The target, a death-on-curing family toxin of a type II toxin-antitoxin system from Phycisphaerae: MPEIVFLSPEDVIQIHRDQIEKYGGSPEVRDSGLLASAISTPESSFQGEYLHPSLPAMGAAYMFHLIQNHPFIDGNKRTGSMCALIFLNQNWAHLQVTVDQLGEMAFGIARSDLSKDQVIEIFEQHVEPYDSSDD

The starting design, an 83-residue minibinder: MEELFRKFTRREFREAQERHPEALFRLLSGIVAGDFEKEFDEVMREYGYSPEEIARHLEIIRRHGFNVSFIMPFAIYLLSQRQ

Co-folded model of the target and the binder:
């Protein structure tokens, strides 16, 4: 697997702040432990192997855990979605869904209507790499 | 135009991130918040596109179902044409 660029805690916090500043809501963290867990889970490994062994699975984990863990007072759906998209873009990939499908997935996670495995499957079916011809 | 963005390269994306970081962030934010048309209009006007041009570009995006994977390469192309 090529070297993966993960989001830092500072990245996630800044993304959240920007979402709150632009679209409203409280900027406060509701549960800092759940925030730390959501940020670290996509890069979690055991014996040198990622627990999320594909770029799509890692992106799905950001979206799922930032929304489901509800670590912020407001903006969890927006932040989880942004983090997933930014993570994929930083790793030269993109999620091939419509704006409405992205929103429906975020609501499905927040309502516990979508499992983590279902979100991973959607990402695995719809994440595509950018052309690597100029590597 | 649409064929040009079927395979957007890593180099092109990297260059766009370096040249247009605020614009790309605003467009992504609009996608995520469900406010994309407003953000697209504002960003494109700042880059010098007329209302008529913006309407045409939005129609192209609508024909692609507001697909996130189409929106971002297309927007990057439009941003690069004016700067």
């Amino acid at each position: 697997m090529p070297e993966i660029v993960f989001l830092s805690p500072e990245d996630v916090i800044q993304i959240h702040r920007d979402q709150i500043e632009k679209y409203g809501g409280s900027p406060e963290v509701r549960d800092s432990g759940l925030l730390a867990s959501a940020i670290s889970t996509p890069e979690s490994s055991f014996q040198g192997e990622y627990l999320h062994p594909s770029l799509p699975a890692m992106g799905a984990a950001y979206m799922f855990h930032l929304i489901q863990n509800h670590p912020f007072i407001d903006g969890n759906k927006r932040t989880g979605s942004m983090c997933a998209l930014i993570f994929l873009n930083q790793n030269w990939a993109h999620l091939q869904v419509t704006v409405d499908q992205l929103g429906e997935m975020a609501f499905g996670i927040a309502r516990s209507d979508l499992s983590k495995d279902q979100v991973i499957e959607i990402f695995e079916q719809h994440v595509e790499p950018y052309d690597s011809s100029d590597d | 135009m649409e064929e040009l963005f079927r395979k957007f390269t890593r180099r092109e994306f990297r260059e766009a991130q370096e040249r247009h970081p605020e614009a790309l962030f605003r467009l992504l934010s609009g996608i995520v918040a469900g406010d994309f048309e407003k953000e697209f209009d504002e960003v494109m006007r700042e880059y010098g596109y007329s209302p008529e041009e913006i309407a045409r570009h939005l129609e192209i995006i609508r024909r692609h179902g507001f697909n996130v994977s189409f929106i971002m390469p297309f927007a990057i192309y439009l941003l690069s044409q004016r700067q």

The site takes in helical residues of the target, including Asp18, Lys22, Tyr23 and Met82, a stretch from Trp92 to Val99, and a tail from Tyr130 to Asp135. All structures here are modelled, and every effect comes from a computed assessment of the interface, not from measurement.

Each variant is compared with the reference, the best design so far, beginning with the starting design. Swapped residues always belong to the binder, and the partners they touch belong to the target.

Problem. Ser69 hydrogen-bonds to the target's His94 and to the backbone of Leu95 and Gln96. What happens with asparagine in place of Ser69?

Solution. The variant ranks lower and is set aside. Asn69 keeps the bond to His94 but loses those to the backbone. A short hydroxyl side chain probably suits this close approach better than an amide.

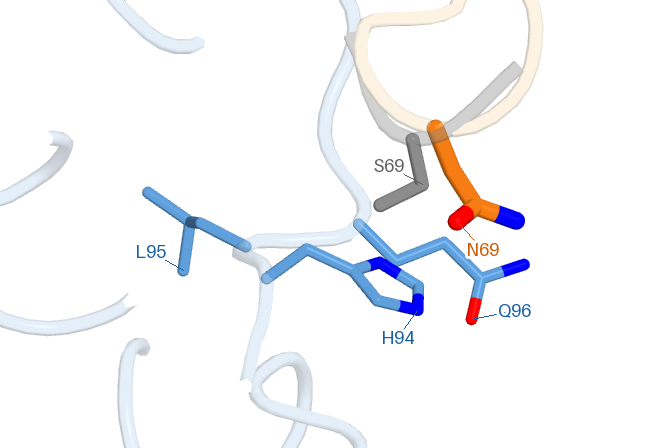
Asparagine in place of Ser69 near the target's His94, Leu95 and Gln96, with the old side chain gray, the new one orange and target residues blue. These views use one predicted model apiece and draw its polar contacts as dashes; some don't hold up in repeat predictions, and the text doesn't count them.

Problem. Leu28 lies against the target's Met82 and Leu85, while Phe66 touches Val99 and shares a backbone hydrogen bond with it. How does a variant fare with glutamine in place of Leu28 and asparagine in place of Phe66?

Solution. Predicted affinity is higher, and both swaps enter the reference. Gln28 stays against Met82 and adds a hydrogen bond to Asn89, while Asn66 keeps the backbone bond. The new polar link may help, but neither swap can be credited alone.

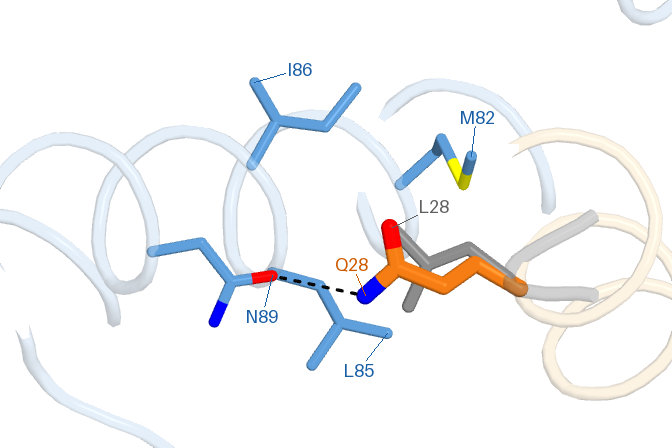
Glutamine in place of Leu28, with the target's Met82, Leu85, Ile86 and Asn89.

Problem. Arg10 touches the target's Trp92, Tyr130 and Ser132, bonds backbone to backbone with Asp131, and forms a salt bridge with Asp135. What follows from serine in place of Arg10?

Solution. It comes out far behind in the prediction, so arginine stays. Ser10 keeps Trp92 and the backbone bond and adds a hydrogen bond to Asp134, but the salt bridge is gone. The acidic tail seems to favor a long, positive side chain.

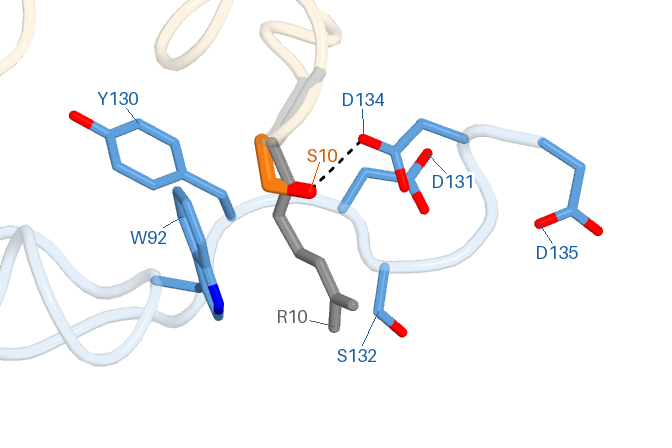
Serine in place of Arg10, with the target's Trp92, Tyr130, Asp131, Asp134 and Asp135.

Problem. Glu42, in the binder's third helix, has no lasting contact with the target. What does aspartate in place of Glu42 do?

Solution. The ranking is about level, and the reference stands. Asp42 has no lasting contact either, and shortening an unengaged side chain while keeping its charge probably matters little.

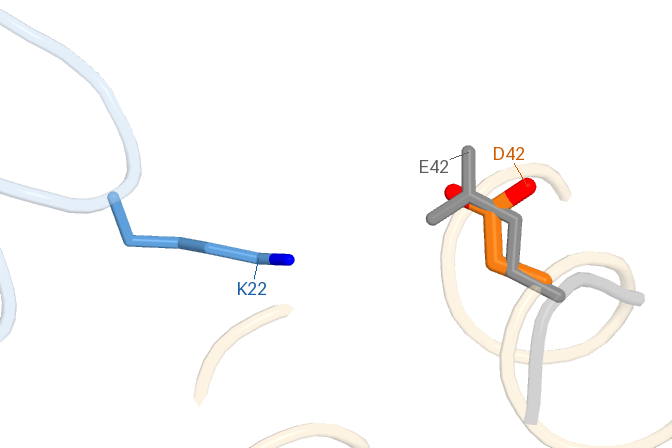
Aspartate in place of Glu42, with the target's Lys22.

Problem. Arg11 forms a salt bridge with the target's Asp134, and Phe25 rests on Asp18 and Met82. What is the effect of histidine in place of Arg11 together with asparagine in place of Phe25?

Solution. Predicted affinity is much lower, and neither swap is kept. His11 makes no regular contact, and Asn25 only grazes the ring's former partners. Losing either the charge pair or the aromatic surface could be responsible.

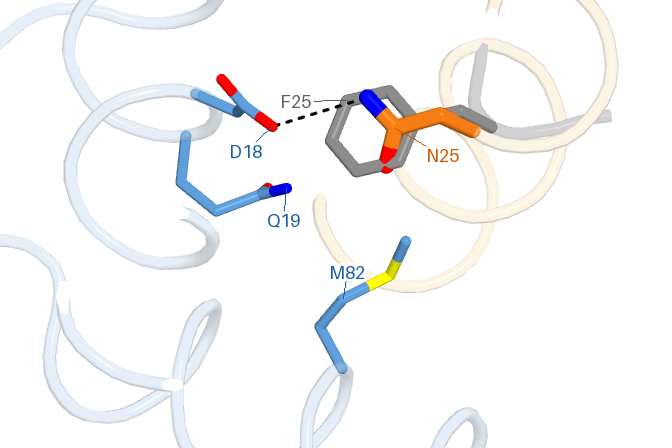
Asparagine in place of Phe25, with the target's Asp18, Gln19 and Met82.

Problem. Phe25 covers the target's Asp18 and Met82, whereas Asn67 just brushes Gln96, Val97 and Thr98. Where does a variant rank with glycine in place of Phe25 and aspartate in place of Asn67?

Solution. It ranks far lower and is dropped. The modelled placement is too uncertain for contacts to be read. Glycine removes the ring and tends to destabilize helices, a plausible cause, though Asp67 may contribute.

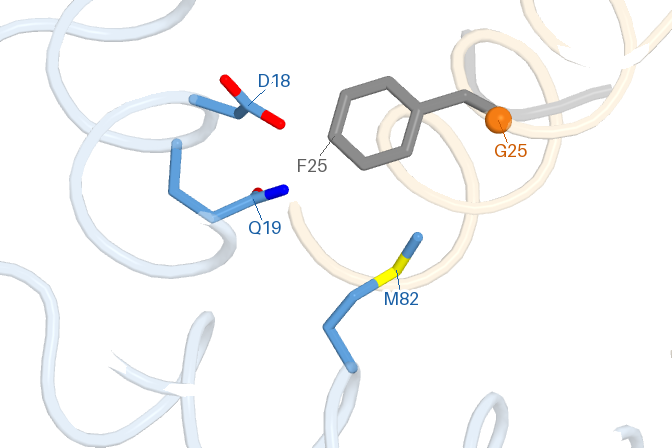
Glycine in place of Phe25, with the target's Asp18, Gln19 and Met82.

Problem. Ser69 still bonds to the target's His94 and the neighboring backbone. How does glutamine in place of Ser69 compare?

Solution. The prediction puts it far behind, so serine remains. Gln69 touches His94 and hydrogen-bonds to Gln96, but serine's bonds to His94 and the backbone are lost. Both amides may be too long to reach the backbone as the hydroxyl does.

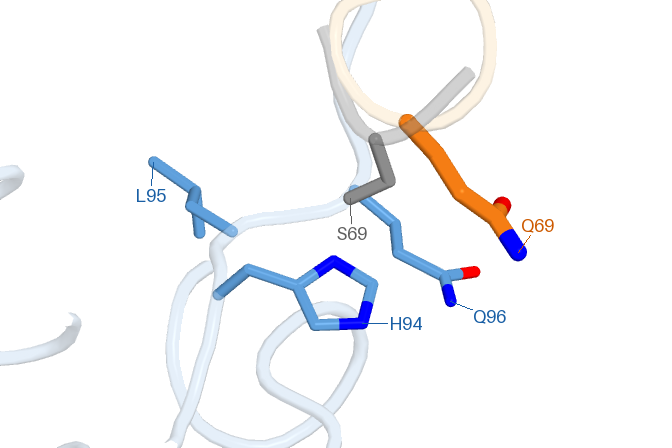
Glutamine in place of Ser69, with the target's His94, Leu95 and Gln96.

Problem. Ile71, in the binder's fifth helix, makes only glancing contact with the target's Val99. What comes of threonine in place of Ile71?

Solution. The variant ranks much lower and is discarded. Thr71 has no persistent target contact, but so small a loss hardly explains the result. Isoleucine may support the binder's own fold.

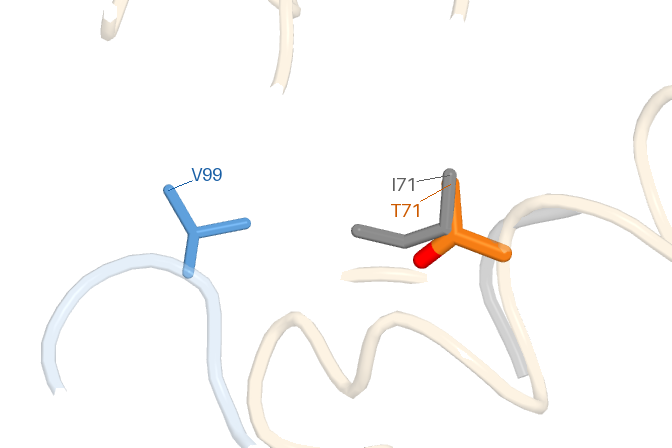
Threonine in place of Ile71, with the target's Val99.

Problem. The ring of Phe25 sits against the target's Asp18 and Met82. What happens with tyrosine in place of Phe25?

Solution. This variant comes out ahead in the prediction and becomes the reference. Tyr25 keeps both contacts, adds Ile86 and hydrogen-bonds to Asp18. Tyrosine appears to suit a mixed patch, offering a ring to the nonpolar residues and a hydroxyl to the carboxylate.

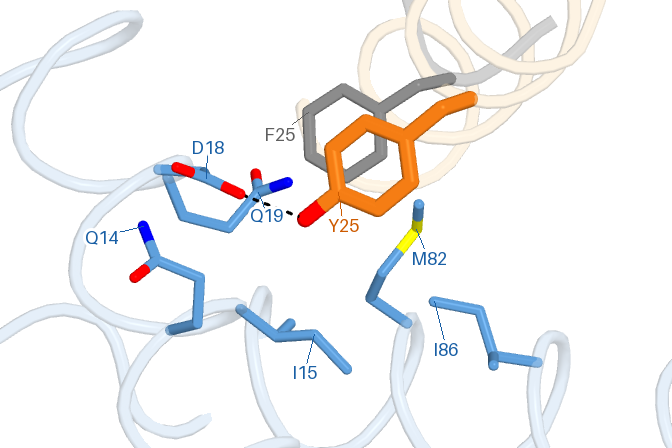
Tyrosine in place of Phe25, with target residues including Asp18, Met82 and Ile86.

Problem. Gln28 touches the target's Met82 and bonds to Asn89, while Val32 nestles against Arg78, Ser81 and Met82. What results from leucine in place of Gln28 and leucine in place of Val32?

Solution. Predicted affinity is far lower, and the reference is unchanged. The model finds no reliable arrangement for the complex. Leu28 cannot make glutamine's hydrogen bond, but it was compatible with the starting interface, so crowding by Leu32 is a reasonable, unproven suspect.

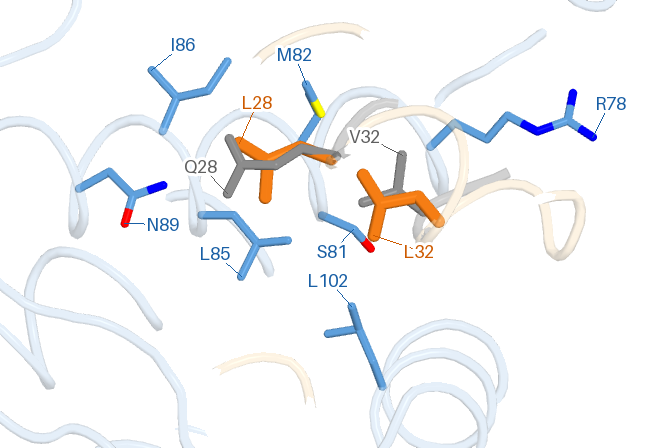
Leucine in place of both Val32 and Gln28, with target residues including Arg78, Ser81, Met82 and Asn89.

Problem. Tyr25 hydrogen-bonds to the target's Asp18, and Glu39 forms a salt bridge with Lys22 and a hydrogen bond with Tyr23. How does phenylalanine in place of Tyr25 fare alongside valine in place of Glu39?

Solution. The pair ranks lower and is not adopted. Phe25 still meets Asp18, Met82 and Ile86 but lacks the hydrogen bond, and Val39 scarcely reaches Lys22 or Tyr23. The earlier gain from tyrosine suggests its removal hurts, leaving the share of Val39 unknown.

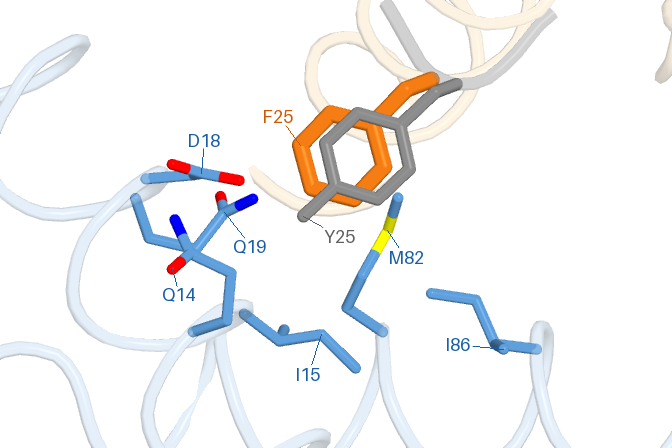
Phenylalanine in place of Tyr25, with target residues including Asp18, Met82 and Ile86.

Problem. Arg10 lies along the target's Trp92, shares a backbone bond with Asp131 and pairs with Asp135. What does glutamate in place of Arg10 do?

Solution. It comes out behind in the prediction, and arginine is retained. Glu10 keeps the backbone bond and hydrogen-bonds to Trp92, but, like serine, loses the salt bridge. The new bond may partly offset that loss, which could be why the drop is smaller than with serine.

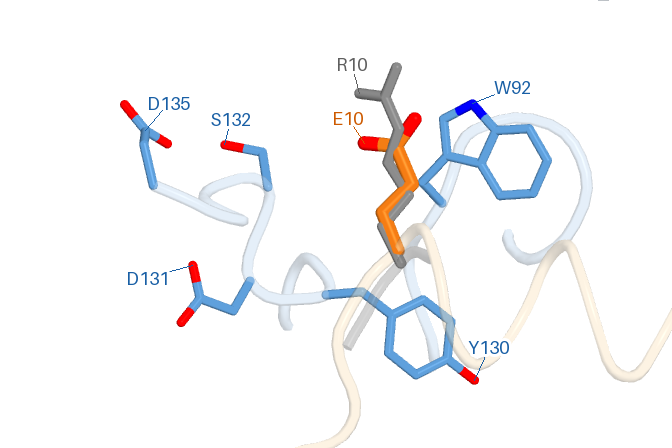
Glutamate in place of Arg10, with the target's Trp92, Tyr130, Asp131, Ser132 and Asp135.

Problem. Phe13 contacts the target's Asn89, Trp92 and Tyr130. What is the effect of methionine in place of Phe13?

Solution. Predicted affinity is about the same, so the reference keeps phenylalanine. Met13 loses Asn89 but still meets both aromatic residues. A flexible nonpolar chain apparently serves here about as well as a ring.

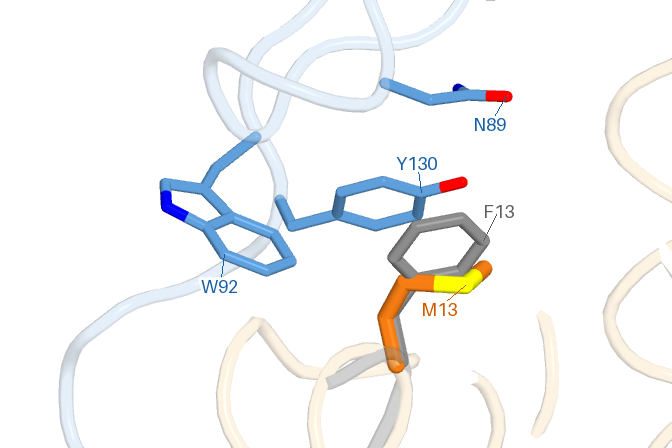
Methionine in place of Phe13, with the target's Asn89, Trp92 and Tyr130.

Problem. Asp35, in the binder's third helix, lies beside the target's Tyr23. Where does phenylalanine in place of Asp35 rank?

Solution. It ranks higher and is carried into the reference. Phe35 has the same single partner, so no new contact explains the gain. A nonpolar ring may simply be a better neighbor for the tyrosine ring than a carboxylate, which is costly to shield from water.

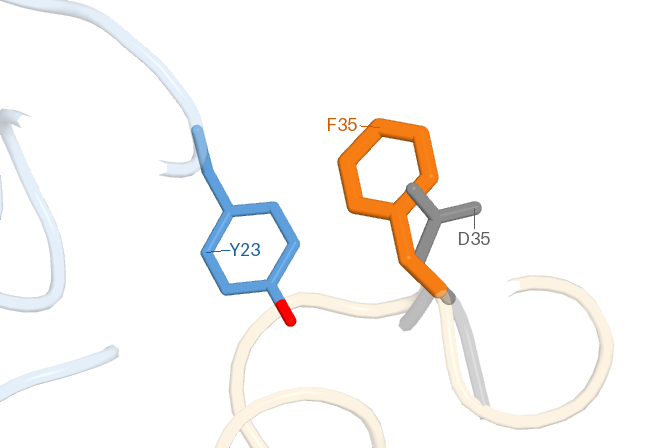
Phenylalanine in place of Asp35, with the target's Tyr23.

Problem. Val32 fits against the target's Arg78, Ser81 and Met82. What follows from glutamine in place of Val32?

Solution. The variant falls far behind in the prediction, and valine stays. Gln32 keeps those partners and adds Leu85 and a hydrogen bond to Gln19, yet the binder's Ile31 loses the target's Val99. The longer side chain may displace the helix, consistent with the earlier suspicion about leucine.

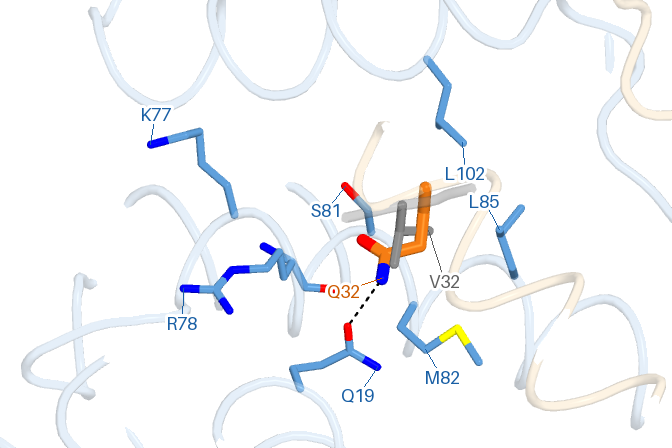
Glutamine in place of Val32, with target residues including Gln19, Arg78, Ser81, Met82 and Leu85.

Problem. Ala33 touches the target's Tyr23 and Arg78. How does leucine in place of Ala33 compare?

Solution. Predicted affinity is much lower, so alanine is kept. Leu33 has the same partners, but the binder's Gly30 loses its backbone hydrogen bond to the target's Tyr23, and its Glu39 loses the salt bridge to Lys22. The extra bulk probably disturbs a close fit.

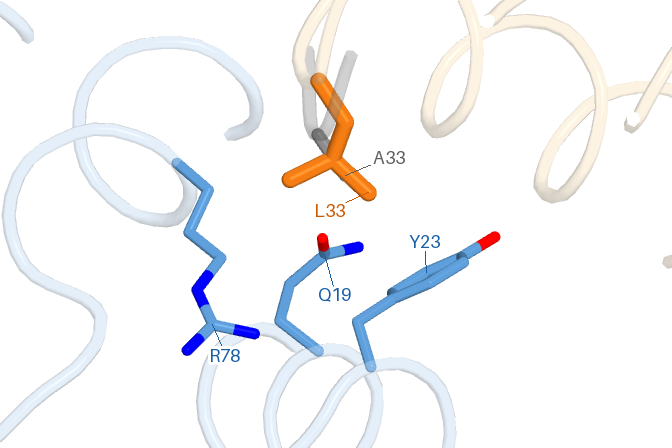
Leucine in place of Ala33, with the target's Gln19, Tyr23 and Arg78.

Problem. Lys7 touches the target's Asp131, while Tyr25 bonds to Asp18 and covers Met82 and Ile86. What happens with tyrosine in place of Lys7 and valine in place of Tyr25?

Solution. The variant ranks far lower, and neither swap is taken. Tyr7 makes no sustained contact, and Val25 only skims Met82. Removing the ring at position 25 again accompanies a large drop, though always alongside a second swap.

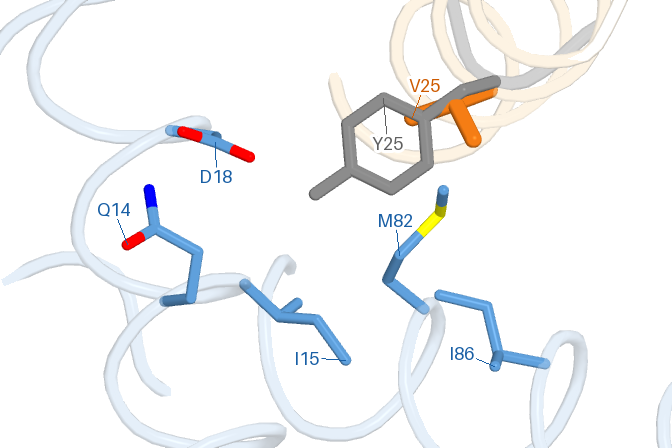
Valine in place of Tyr25, with target residues including Asp18, Met82 and Ile86.

The best design overall carries Tyr25, Gln28, Phe35 and Asn66. It ranks far higher than the starting design, and its interface is predicted with confidence.

Its sequence: MEELFRKFTRREFREAQERHPEALYRLQSGIVAGFFEKEFDEVMREYGYSPEEIARHLEIIRRHGNNVSFIMPFAIYLLSQRQ

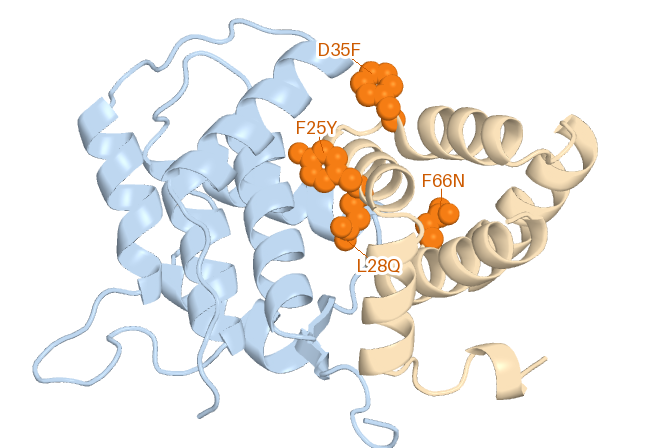
The final complex, with the target pale blue, the binder pale orange and side chains that differ from the start as orange spheres.

Against the target's helices, the predictions favor tyrosine at binder position 25, spanning Asp18, Met82 and Ile86, and phenylalanine at 35, beside Tyr23. Small side chains suit positions 32 and 33. Gln28 bonds to the target's Asn89 and Glu39 pairs with its Lys22, though neither binder residue was tested alone.

Along the target's middle stretch, the binder's Asn66 and Val68 make backbone bonds to Val99 and Val97, and the predictions favor serine at 69 and isoleucine at 71. The target's acidic tail favors arginine at binder position 10, and perhaps at 11, while phenylalanine or methionine serves at 13 against Trp92 and Tyr130.

The predictions argue against added bulk at 32 or 33, amides at 69, threonine at 71, loss of the positive charge at 10 and, probably, loss of the ring at 25.